# Shaping an antibody Fv against Importin 13

A charged protein surface poses a difficult problem for a binder. Its side chains are already well served by water, and any that become buried need new partners in exchange. The site considered here, on the nuclear transport receptor Importin 13, mixes arginines and lysines with acidic residues across helices and loops.

The target sequence is: MSPLTPPLGVLACSLQTELLPHCGDIPRVGQVVQEDGKLLLQAVLEAIGGQSSRSLMDQFADVLFSLNKHCFALLTVWLKEVLQPPGFPSSRVSAEQKETFSQQILRERVNKRRVKEIVKEFTLLCRGLHGTEYAAEY

The starting antibody Fv is: VH: EVQLVQSGAEVKKPGASVKVSCKASGYTFTDYYMYWVRQAPGQGLEWIGEISPSDDDKNFNEKFKSRATLTVDTSTSTAYLELSSLRSEDTAVYYCARLFDNSYWGQGTLVTVSS VL: DIQMTQSPSSLSASVGDRVTITCKASQNVDTALAWFQQKPGKAPKGLIRSASILQSGVPSRFSGSGSGTDFTLTISSLQPEDFATYYCQQSLSIVWTFGQGTKVEIK

Folding the sequences together gives this model.
């Protein structure tokens, strides 16, 4: 496990537990989420496209689920902006695959299991493991 | 090698409870949901529910929700299904499964409910 | 609950035949559709996930297609080990449902 994984996991946990539930209810919390939430999304997607362990994918899915639940309008905008650059989060995913991922996430308002499946599938695509014998081992 | 090994067959009387275990090996237990499916003799597959070992997220078929309990023991990588208030209609083979990228199933546990 | 209806309920076929099994969902399940194979006395085995993605180790004679409500499992050239019961299953909703099964028998 690389030293980069714990700092991201701590950030995701802190934002998810302390700030996101209050995003719509308290204006100052909304400001902090708006300022830092896009950076969190970018970091999560970068980790998905990189080498982060499978054990963190459920945590990343929980972040996306919480953003979708509490900050839907912001997440809609952030996904478009963060995923626009070619080659992010991986050169292996097309713009169409990124749009499909975005729409799949945004549609899942209550089904946490489905969000976890969507994230794991996108991770396989980003890492070139989709449909291979190695998908179970990443 | 991924393996799911279930506890042995059980014979129960109506009204009793049964607890089926499913011990996982060959993968990181907390990375995947554990699913429970049953199959009555000569019948199709019926989803009972599921549990995530990492965050205890649980979903149930409404048919079983009042009688089924799903738990995990992460220290032994073991999932449990407990079904209470057994009826003869609960006679079935009970499977645990890990489903997503690849499909891994336990060998099945026959539970027979007879008076 | 989303109801899954398979057709046919059973079929007889010979080795080498092309076999097609259909699965209809009572409402849209996008591509959240899996296919399983089960032989007598054995646990089910996953064949296809996400409507068309072949599971690891599954022979290429198996293929899946469809989206929305209509799905098809195809076996291009039936082999002796393919005589089994096949189930579709949707995973879009929180409550999973299986089709009733299609038994493929030796003619």
């Amino acid at each position: 496990m690389s030293p980069l994984t714990p700092p991201l996991g701590v950030l995701a946990c802190s934002l998810q537990t302390e700030l996101l539930p209050h995003c719509g209810d308290i204006p100052r919390v909304g400001q902090v989420v708006q300022e830092d939430g896009k950076l969190l999304l970018q970091a999560v997607l970068e980790a998905i496209g990189g080498q982060s362990s499978r054990s963190l994918m459920d945590q990343f899915a929980d972040v996306l689920f919480s953003l979708n639940k509490h900050c839907f309008a912001l997440l809609t905008v952030w996904l478009k902006e963060v995923l626009q650059p070619p080659g992010f989060p991986s050169s292996r995913v097309s713009a169409e695959q990124k749009e499909t991922f975005s729409q799949q996430i945004l549609r899942e308002r209550v089904n946490k299991r489905r969000v976890k499946e969507i994230v794991k599938e996108f991770t396989l695509l980003c890492r070139g493991l989709h449909g291979t014998e190695y998908a179970a081992e990443y | 090698e991924v393996q799911l090994v279930q506890s042995g067959a059980e014979v129960k009387k109506p009204g009793a409870s049964v607890k089926v275990s499913c011990k996982a090996s060959g993968y990181t237990f907390t990375d995947y949901y554990m699913y429970w499916v049953r199959q009555a003799p000569g019948q199709g597959l019926e989803w009972i529910g599921e549990i995530s070992p990492s965050d205890d997220d649980k979903n149930f078929n409404e048919k079983f929700k009042s009688r089924a309990t799903l738990t995990v023991d992460t220290s032994t990588s073991t999932a449990y299904l407990e079904l209470s208030s057994l009826r003869s209609e609960d006679t079935a083979v009970y499977y645990c499964a890990r489903l997503f990228d690849n499909s891994y199933w336990g060998q099945g546990t026959l539970v027979t409910v007879s008076s | 609950d989303i109801q899954m209806t398979q057709s046919p309920s059973s079929l007889s076929a010979s080795v080498g035949d092309r076999v097609t099994i259909t699965c209809k969902a009572s409402q849209n399940v996008d591509t959240a559709l899996a296919w399983f194979q089960q032989k007598p006395g054995k646990a089910p085995k996953g064949l296809i996930r996400s409507a068309s993605i072949l599971q690891s180790g599954v022979p290429s004679r198996f293929s899946g297609s469809g989206s929305g409500t209509d799905f098809t499992l195809t076996i291009s050239s039936l082999q002796p080990e393919d005589f089994a019961t096949y189930y579709c299953q949707q995973s879009l909703s929180i409550v999973w449902t299986f089709g009733q099964g299609t038994k493929v028998e030796i003619k």

All structures and effects on binding described here come from computational prediction, and none has been measured. Each variant is made from the best design so far and compared with it. Binder residues are marked VH or VL, and unmarked residues belong to the target. Numbering runs sequentially along each chain and follows no antibody convention.

## The VH residues around R113

The first change is VH Y33→K, in CDR-H1. With the starting design as the baseline, it sharply lowers predicted affinity for the target.

The tyrosine lies against R113 and K116, two basic residues on a target helix. An aromatic ring suits such neighbours, offering a broad surface for their methylene groups and an electron-rich face for their charges. Lysine probably removes that support while adding repulsion, although the variant cannot be placed reliably on the target. VH Y33 stays.

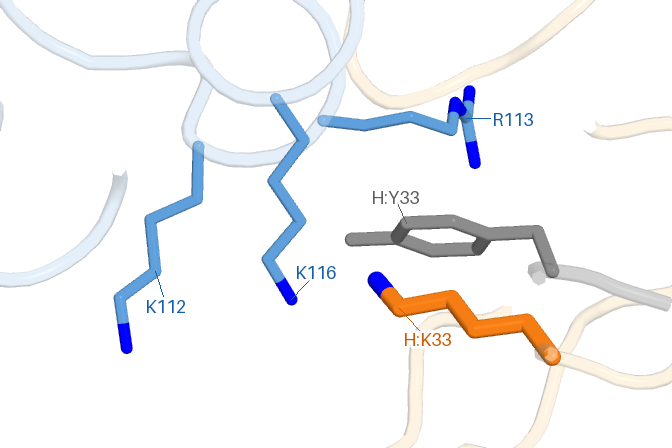
VH Y33→K is shown with target K112, R113 and K116, with the old side chain in gray, the new one in orange and the target's residues in blue. These views use one predicted model apiece and draw its polar contacts as dashes; the description keeps to bonds found in a majority of the models.

VH E50→Q in CDR-H2, compared with the starting design, is predicted to reduce affinity greatly.

The glutamate rests against R113 and forms a salt bridge with it. Glutamine has nearly the same shape but no charge, and no dependable binding geometry emerges with it. So large an effect from so close a substitute suggests that the negative charge is what matters. The glutamate is retained.

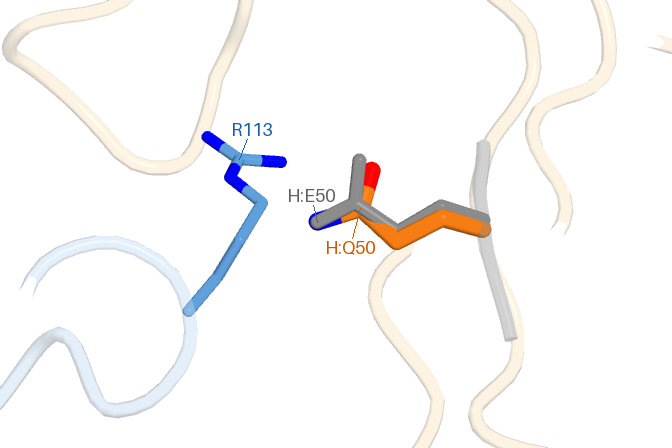
VH E50→Q is laid onto the earlier design's pose beside target R113.

## The CDR3 loops and their surroundings

VH D101→E in CDR-H3, together with VL I94→T in CDR-L3, leaves the modelled hold on the target tighter than in the starting design.

VH D101 touches the loop residues A135 and A136 and hydrogen-bonds to the backbone of A136. Glutamate, longer by one methylene, instead forms a salt bridge with R54. VL T94 still lies against N111, as the isoleucine does, but lacks the backbone hydrogen bond to R113. Elsewhere, VH D31 loses contact with S55. The new ion pair is a plausible source of the gain, but neither change is tested alone. Both are carried forward.

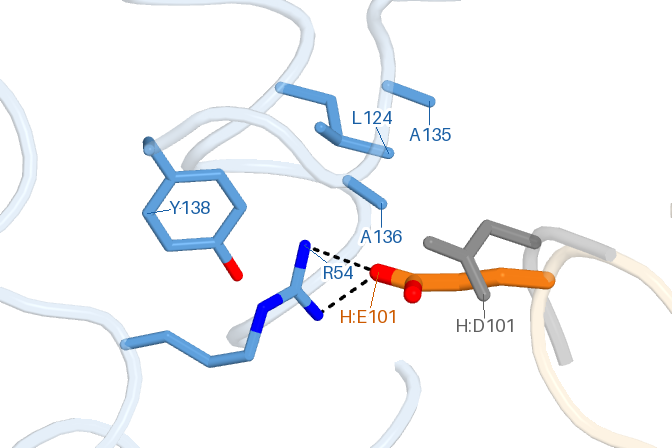
VH D101→E is shown with target R54, L124, A135, A136 and Y138.

In terms of predicted binding, VH D31→T in CDR-H1 with VH F100→M in CDR-H3 is neither a gain nor a loss relative to the best design so far.

The threonine keeps the aspartate's contact with R54 and its backbone hydrogen bond to K120, while adding a hydrogen bond to R54 and contact with S55. The phenylalanine spreads across E117, K120 and E121, whereas methionine reaches only E117. A gain at one position may offset a loss at the other, or both effects may be small. Neither change is kept.

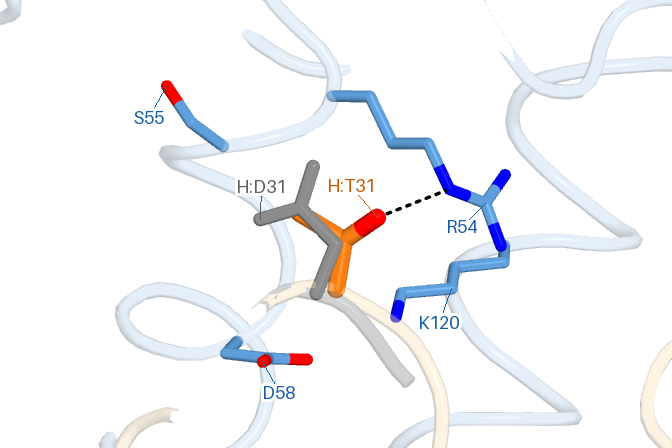
VH D31→T is shown with target R54, S55, D58 and K120.

The VL L92→K variant, altered in CDR-L3, is built from the best design so far and is predicted to be the stronger binder.

Leucine sits against R114. Lysine gives up that contact, lies along the loop residue E108 and forms a salt bridge with it, while the backbone hydrogen bond to N111 persists. VL D30 is now also close to E108, an unfavorable meeting of acids that the lysine may help to screen. The new charge pair probably explains the improvement, and VL K92 is adopted.

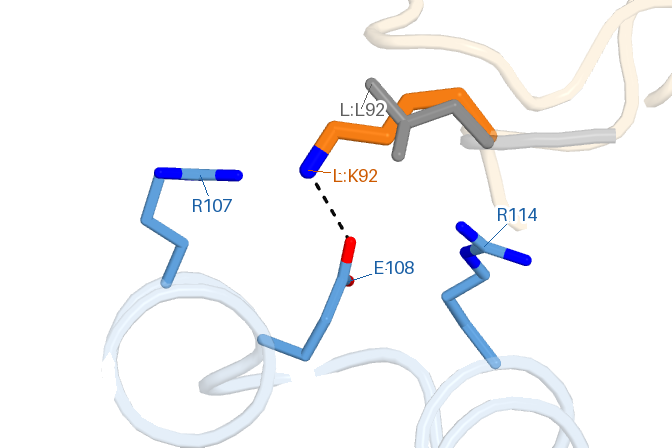
VL L92→K is shown with target R107, E108 and R114.

## The VL surface near E121

VL R49→K in the framework, combined with VL S56→G in CDR-L2, keeps computed affinity at about the level of the best design so far.

The arginine forms a salt bridge with E121, while the shorter lysine finds no lasting partner. Neither serine nor glycine at VL position 56 engages the target consistently in this comparison. That the bridge disappears at so little cost suggests it contributes only modestly. Both changes are set aside.

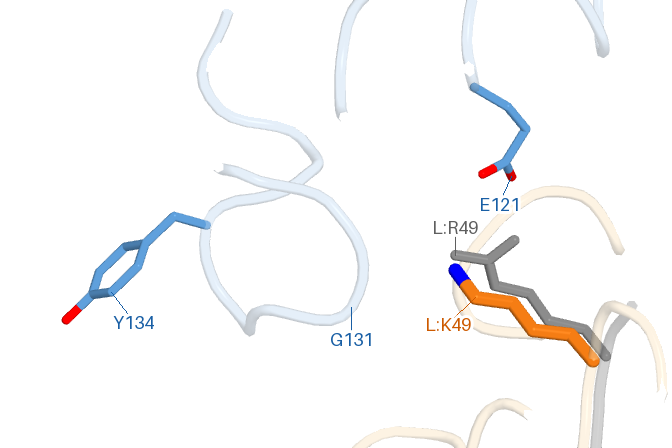
VL R49→K is shown with target E121, G131 and Y134.

## CDR-H2 and CDR-H3 along the target helix

VH E50→Q returns, now on a design carrying VH E101, VL K92 and VL T94. Compared with that design, it is predicted to reduce affinity severely.

Once more the salt bridge to R113 is forfeited, and the variant has no well-defined bound position. The gains made elsewhere apparently cannot replace this charge, so VH E50 remains.

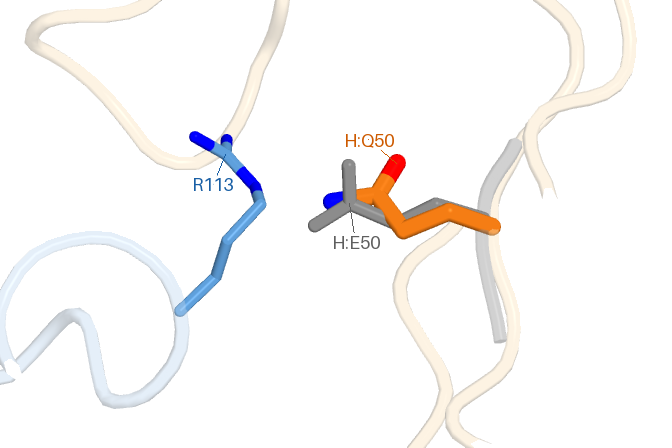
VH E50→Q is superimposed on the earlier design's pose, with target R113.

VH F100→L leaves the predicted hold on the target looser than that of the best design so far.

Leucine touches E117 but not K120 or E121, which the ring also covers, and VH Y35 loses contact with R113. The additions elsewhere do not compensate: a backbone hydrogen bond from VH D31 to R54, a salt bridge from VH E101 to K120, and contact between VH N102 and A136. A flat ring probably covers these long side chains better than a branched group does. Methionine loses the same reach without a net penalty, but its companion change, VH D31→T, may mask a cost. The phenylalanine stays.

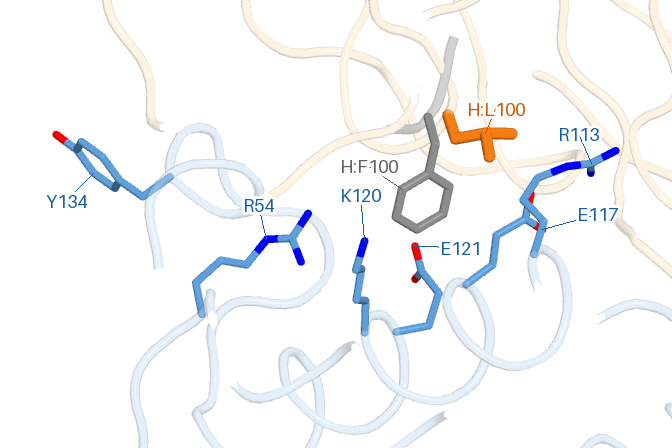
VH F100→L is shown with target residues including E117, K120 and E121.

In terms of modelled binding, VH E50→R is a large step backward from the best design so far.

The change replaces the acidic partner of R113 with a bulkier, positive side chain, and no trustworthy complex results. Repulsion and crowding may contribute, but the glutamine variants suggest that losing the carboxylate is damaging enough. The change is discarded.

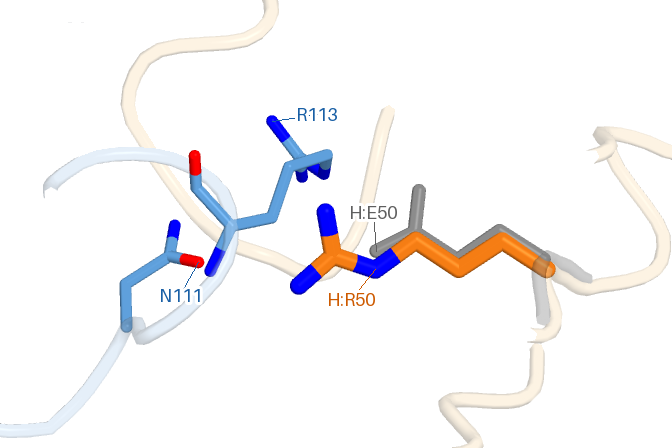
VH E50→R is laid onto the earlier design's pose, with target N111 and R113.

The VH N102→D variant, altered in CDR-H3, is expected to bind neither more strongly nor more weakly than the best design so far.

Although the asparagine touches A136 in the starting design, it has no persistent contact at this stage, and neither does the aspartate. An added negative charge seems to offer little without a partner. VH N102 is left in place.

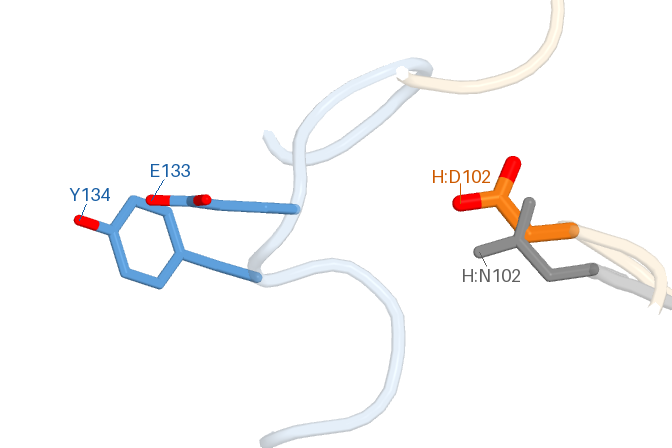
VH N102→D is shown with target E133 and Y134.

## CDR-H2 near D58 and the VL side of R113

With the best design so far as the baseline, VH S54→K in CDR-H2 together with VL W96→M in CDR-L3 raises predicted affinity.

The serine hydrogen-bonds to D58. Lysine turns this into a salt bridge and also donates a hydrogen bond to the backbone of S55, making use of both its charge and its length. In VL, tryptophan and methionine each lie against R113, though the flexible methionine may fit around it more easily. The gain belongs to the pair, and both changes are carried forward.

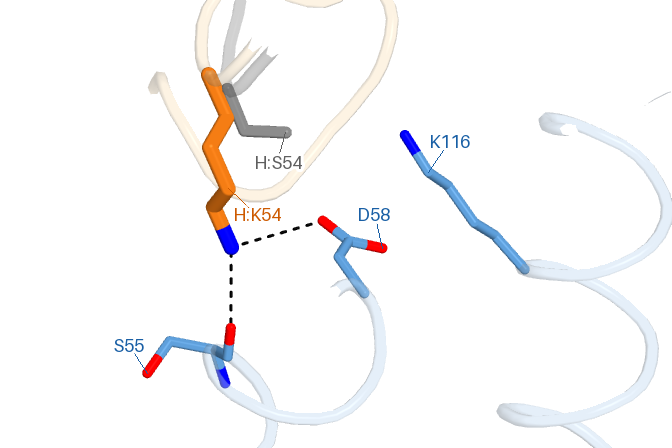
VH S54→K is shown with target S55, D58 and K116.

VL N28→E in CDR-L1 with the reversal VL M96→W, compared with the best design so far, is predicted to reduce affinity.

The asparagine only grazes R107, and glutamate establishes no stable contact despite its complementary charge. VL position 96 meets R113 with either side chain, so the contacts do not explain the loss. This variant and the preceding one are both consistent with a preference for methionine, but neither isolates it. VL N28 and VL M96 stay.

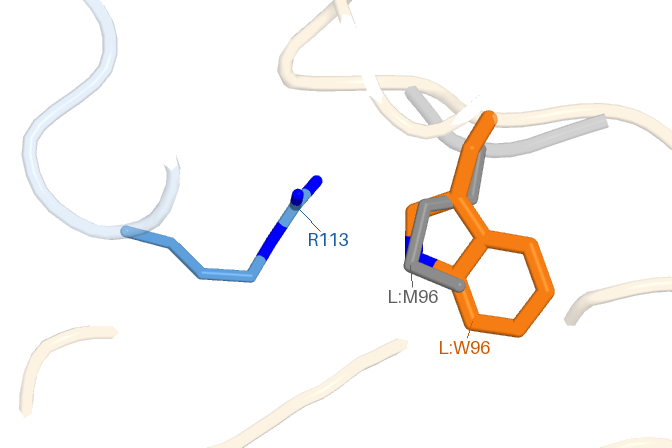
VL M96→W is shown beside target R113.

VH P53→I, in CDR-H2, leaves the computed hold on the target tighter than that of the best design so far.

Neither residue makes sustained contact with the target, and the differences appear in other loops. The backbone hydrogen bond of VH D31 moves from K120 to R54, VH Y32 gains a hydrogen bond to the backbone of A136, and VH E101 settles against A136. Proline restricts backbone geometry, so replacing it may let the neighbouring loops seat differently, an indirect effect that can only be inferred. VH I53 is adopted.

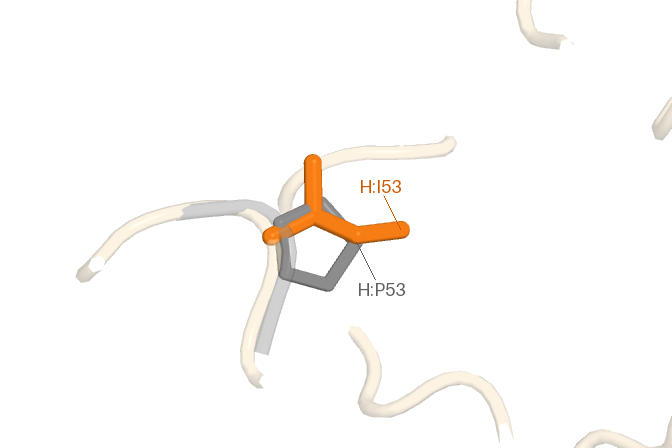
VH P53→I is shown with no target residue near enough to be drawn.

## The VL loops around R107 and R114

In terms of predicted binding, VL T31→W in CDR-L1 with VL M96→H in CDR-L3 falls far behind the best design so far.

The threonine lightly brushes Q104 and R114, and the methionine lies against R113. The variant's placement is too uncertain for new contacts to be assigned. Tryptophan may be too large for the space, histidine may be a poor neighbour for R113, or both may interfere. Neither is retained.

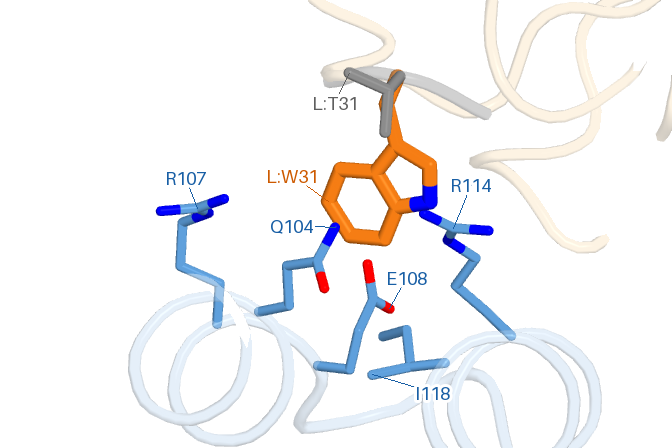
VL T31→W is laid onto the earlier design's pose, with target Q104, R107, E108, R114 and I118.

The VL A32→Y variant, altered in CDR-L1, is built from the best design so far and is predicted to be much the weaker binder.

Both alanine and tyrosine contact R114. With tyrosine present, VL S91 gains backbone and side-chain hydrogen bonds to R114, while VL S50 loses a hydrogen bond to E121 that arrives with the earlier VH S54→K and VL W96→M pair. These exchanges hardly account for so large a drop. The ring may disturb a close fit that a methyl group permits, and the alanine is kept.

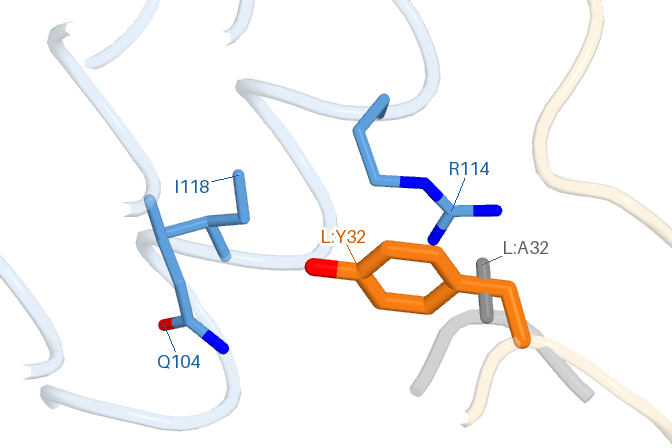
VL A32→Y is shown with target Q104, R114 and I118.

With the best design so far as the baseline, VL D30→W in CDR-L1 together with VL I53→Y in CDR-L2 lowers modelled affinity steeply.

The aspartate forms a salt bridge with R107, despite lying near the like charge of E108, and the isoleucine rests on H130. Tryptophan would remove the repulsion but also the bridge, and both changes add bulk. With no reliable bound structure and no separate test, the loss cannot be assigned to either. Both are rejected.

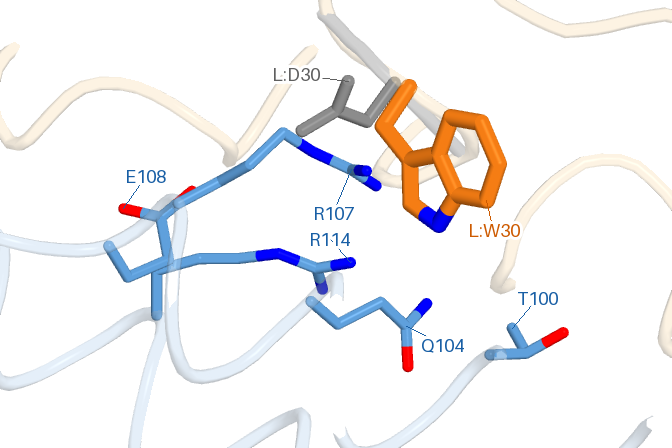
VL D30→W is laid onto the earlier design's pose, with target residues including R107, E108 and R114.

## The interface as a whole

The best design overall carries VH P53→I, VH S54→K, VH D101→E, VL L92→K, VL I94→T and VL W96→M. It is predicted to bind far better than the starting Fv, and its interface is modelled with confidence.

Its sequence is: VH: EVQLVQSGAEVKKPGASVKVSCKASGYTFTDYYMYWVRQAPGQGLEWIGEISIKDDDKNFNEKFKSRATLTVDTSTSTAYLELSSLRSEDTAVYYCARLFENSYWGQGTLVTVSS VL: DIQMTQSPSSLSASVGDRVTITCKASQNVDTALAWFQQKPGKAPKGLIRSASILQSGVPSRFSGSGSGTDFTLTISSLQPEDFATYYCQQSKSTVMTFGQGTKVEIK

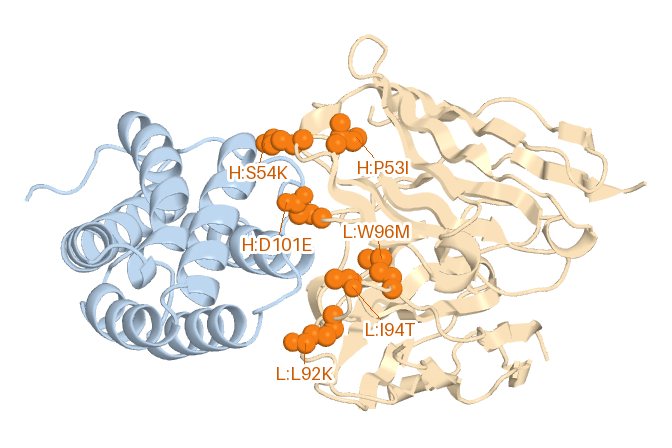
The whole final complex is shown with the target in pale blue, the binder in pale orange and the side chains that differ from the start as orange spheres.

The predictions favor a binder organized around R113, with an acid at VH position 50 and an aromatic ring at VH position 33. VH Y35, VL M96 and the CDR-L3 backbone complete the surroundings of this arginine. Further along the helix, phenylalanine at VH position 100 covers E117, K120 and E121 and is preferred to leucine, while a small side chain suits VL position 32 beside R114.

Around this center, the favored designs use long charged side chains that reach specific partners: VL K92 to E108, VH K54 to D58 and VH E101 to R54, though only the first is tested alone. Isoleucine is also preferred to proline at VH position 53, without a direct contact.

The predictions argue against neutralizing or reversing VH E50, putting lysine in place of VH Y33, and introducing large aromatic residues at VL positions 30 to 32, where the evidence is cleanest for position 32. On this mixed surface, they favor charges matched to a nearby partner and side chains sized to the space available.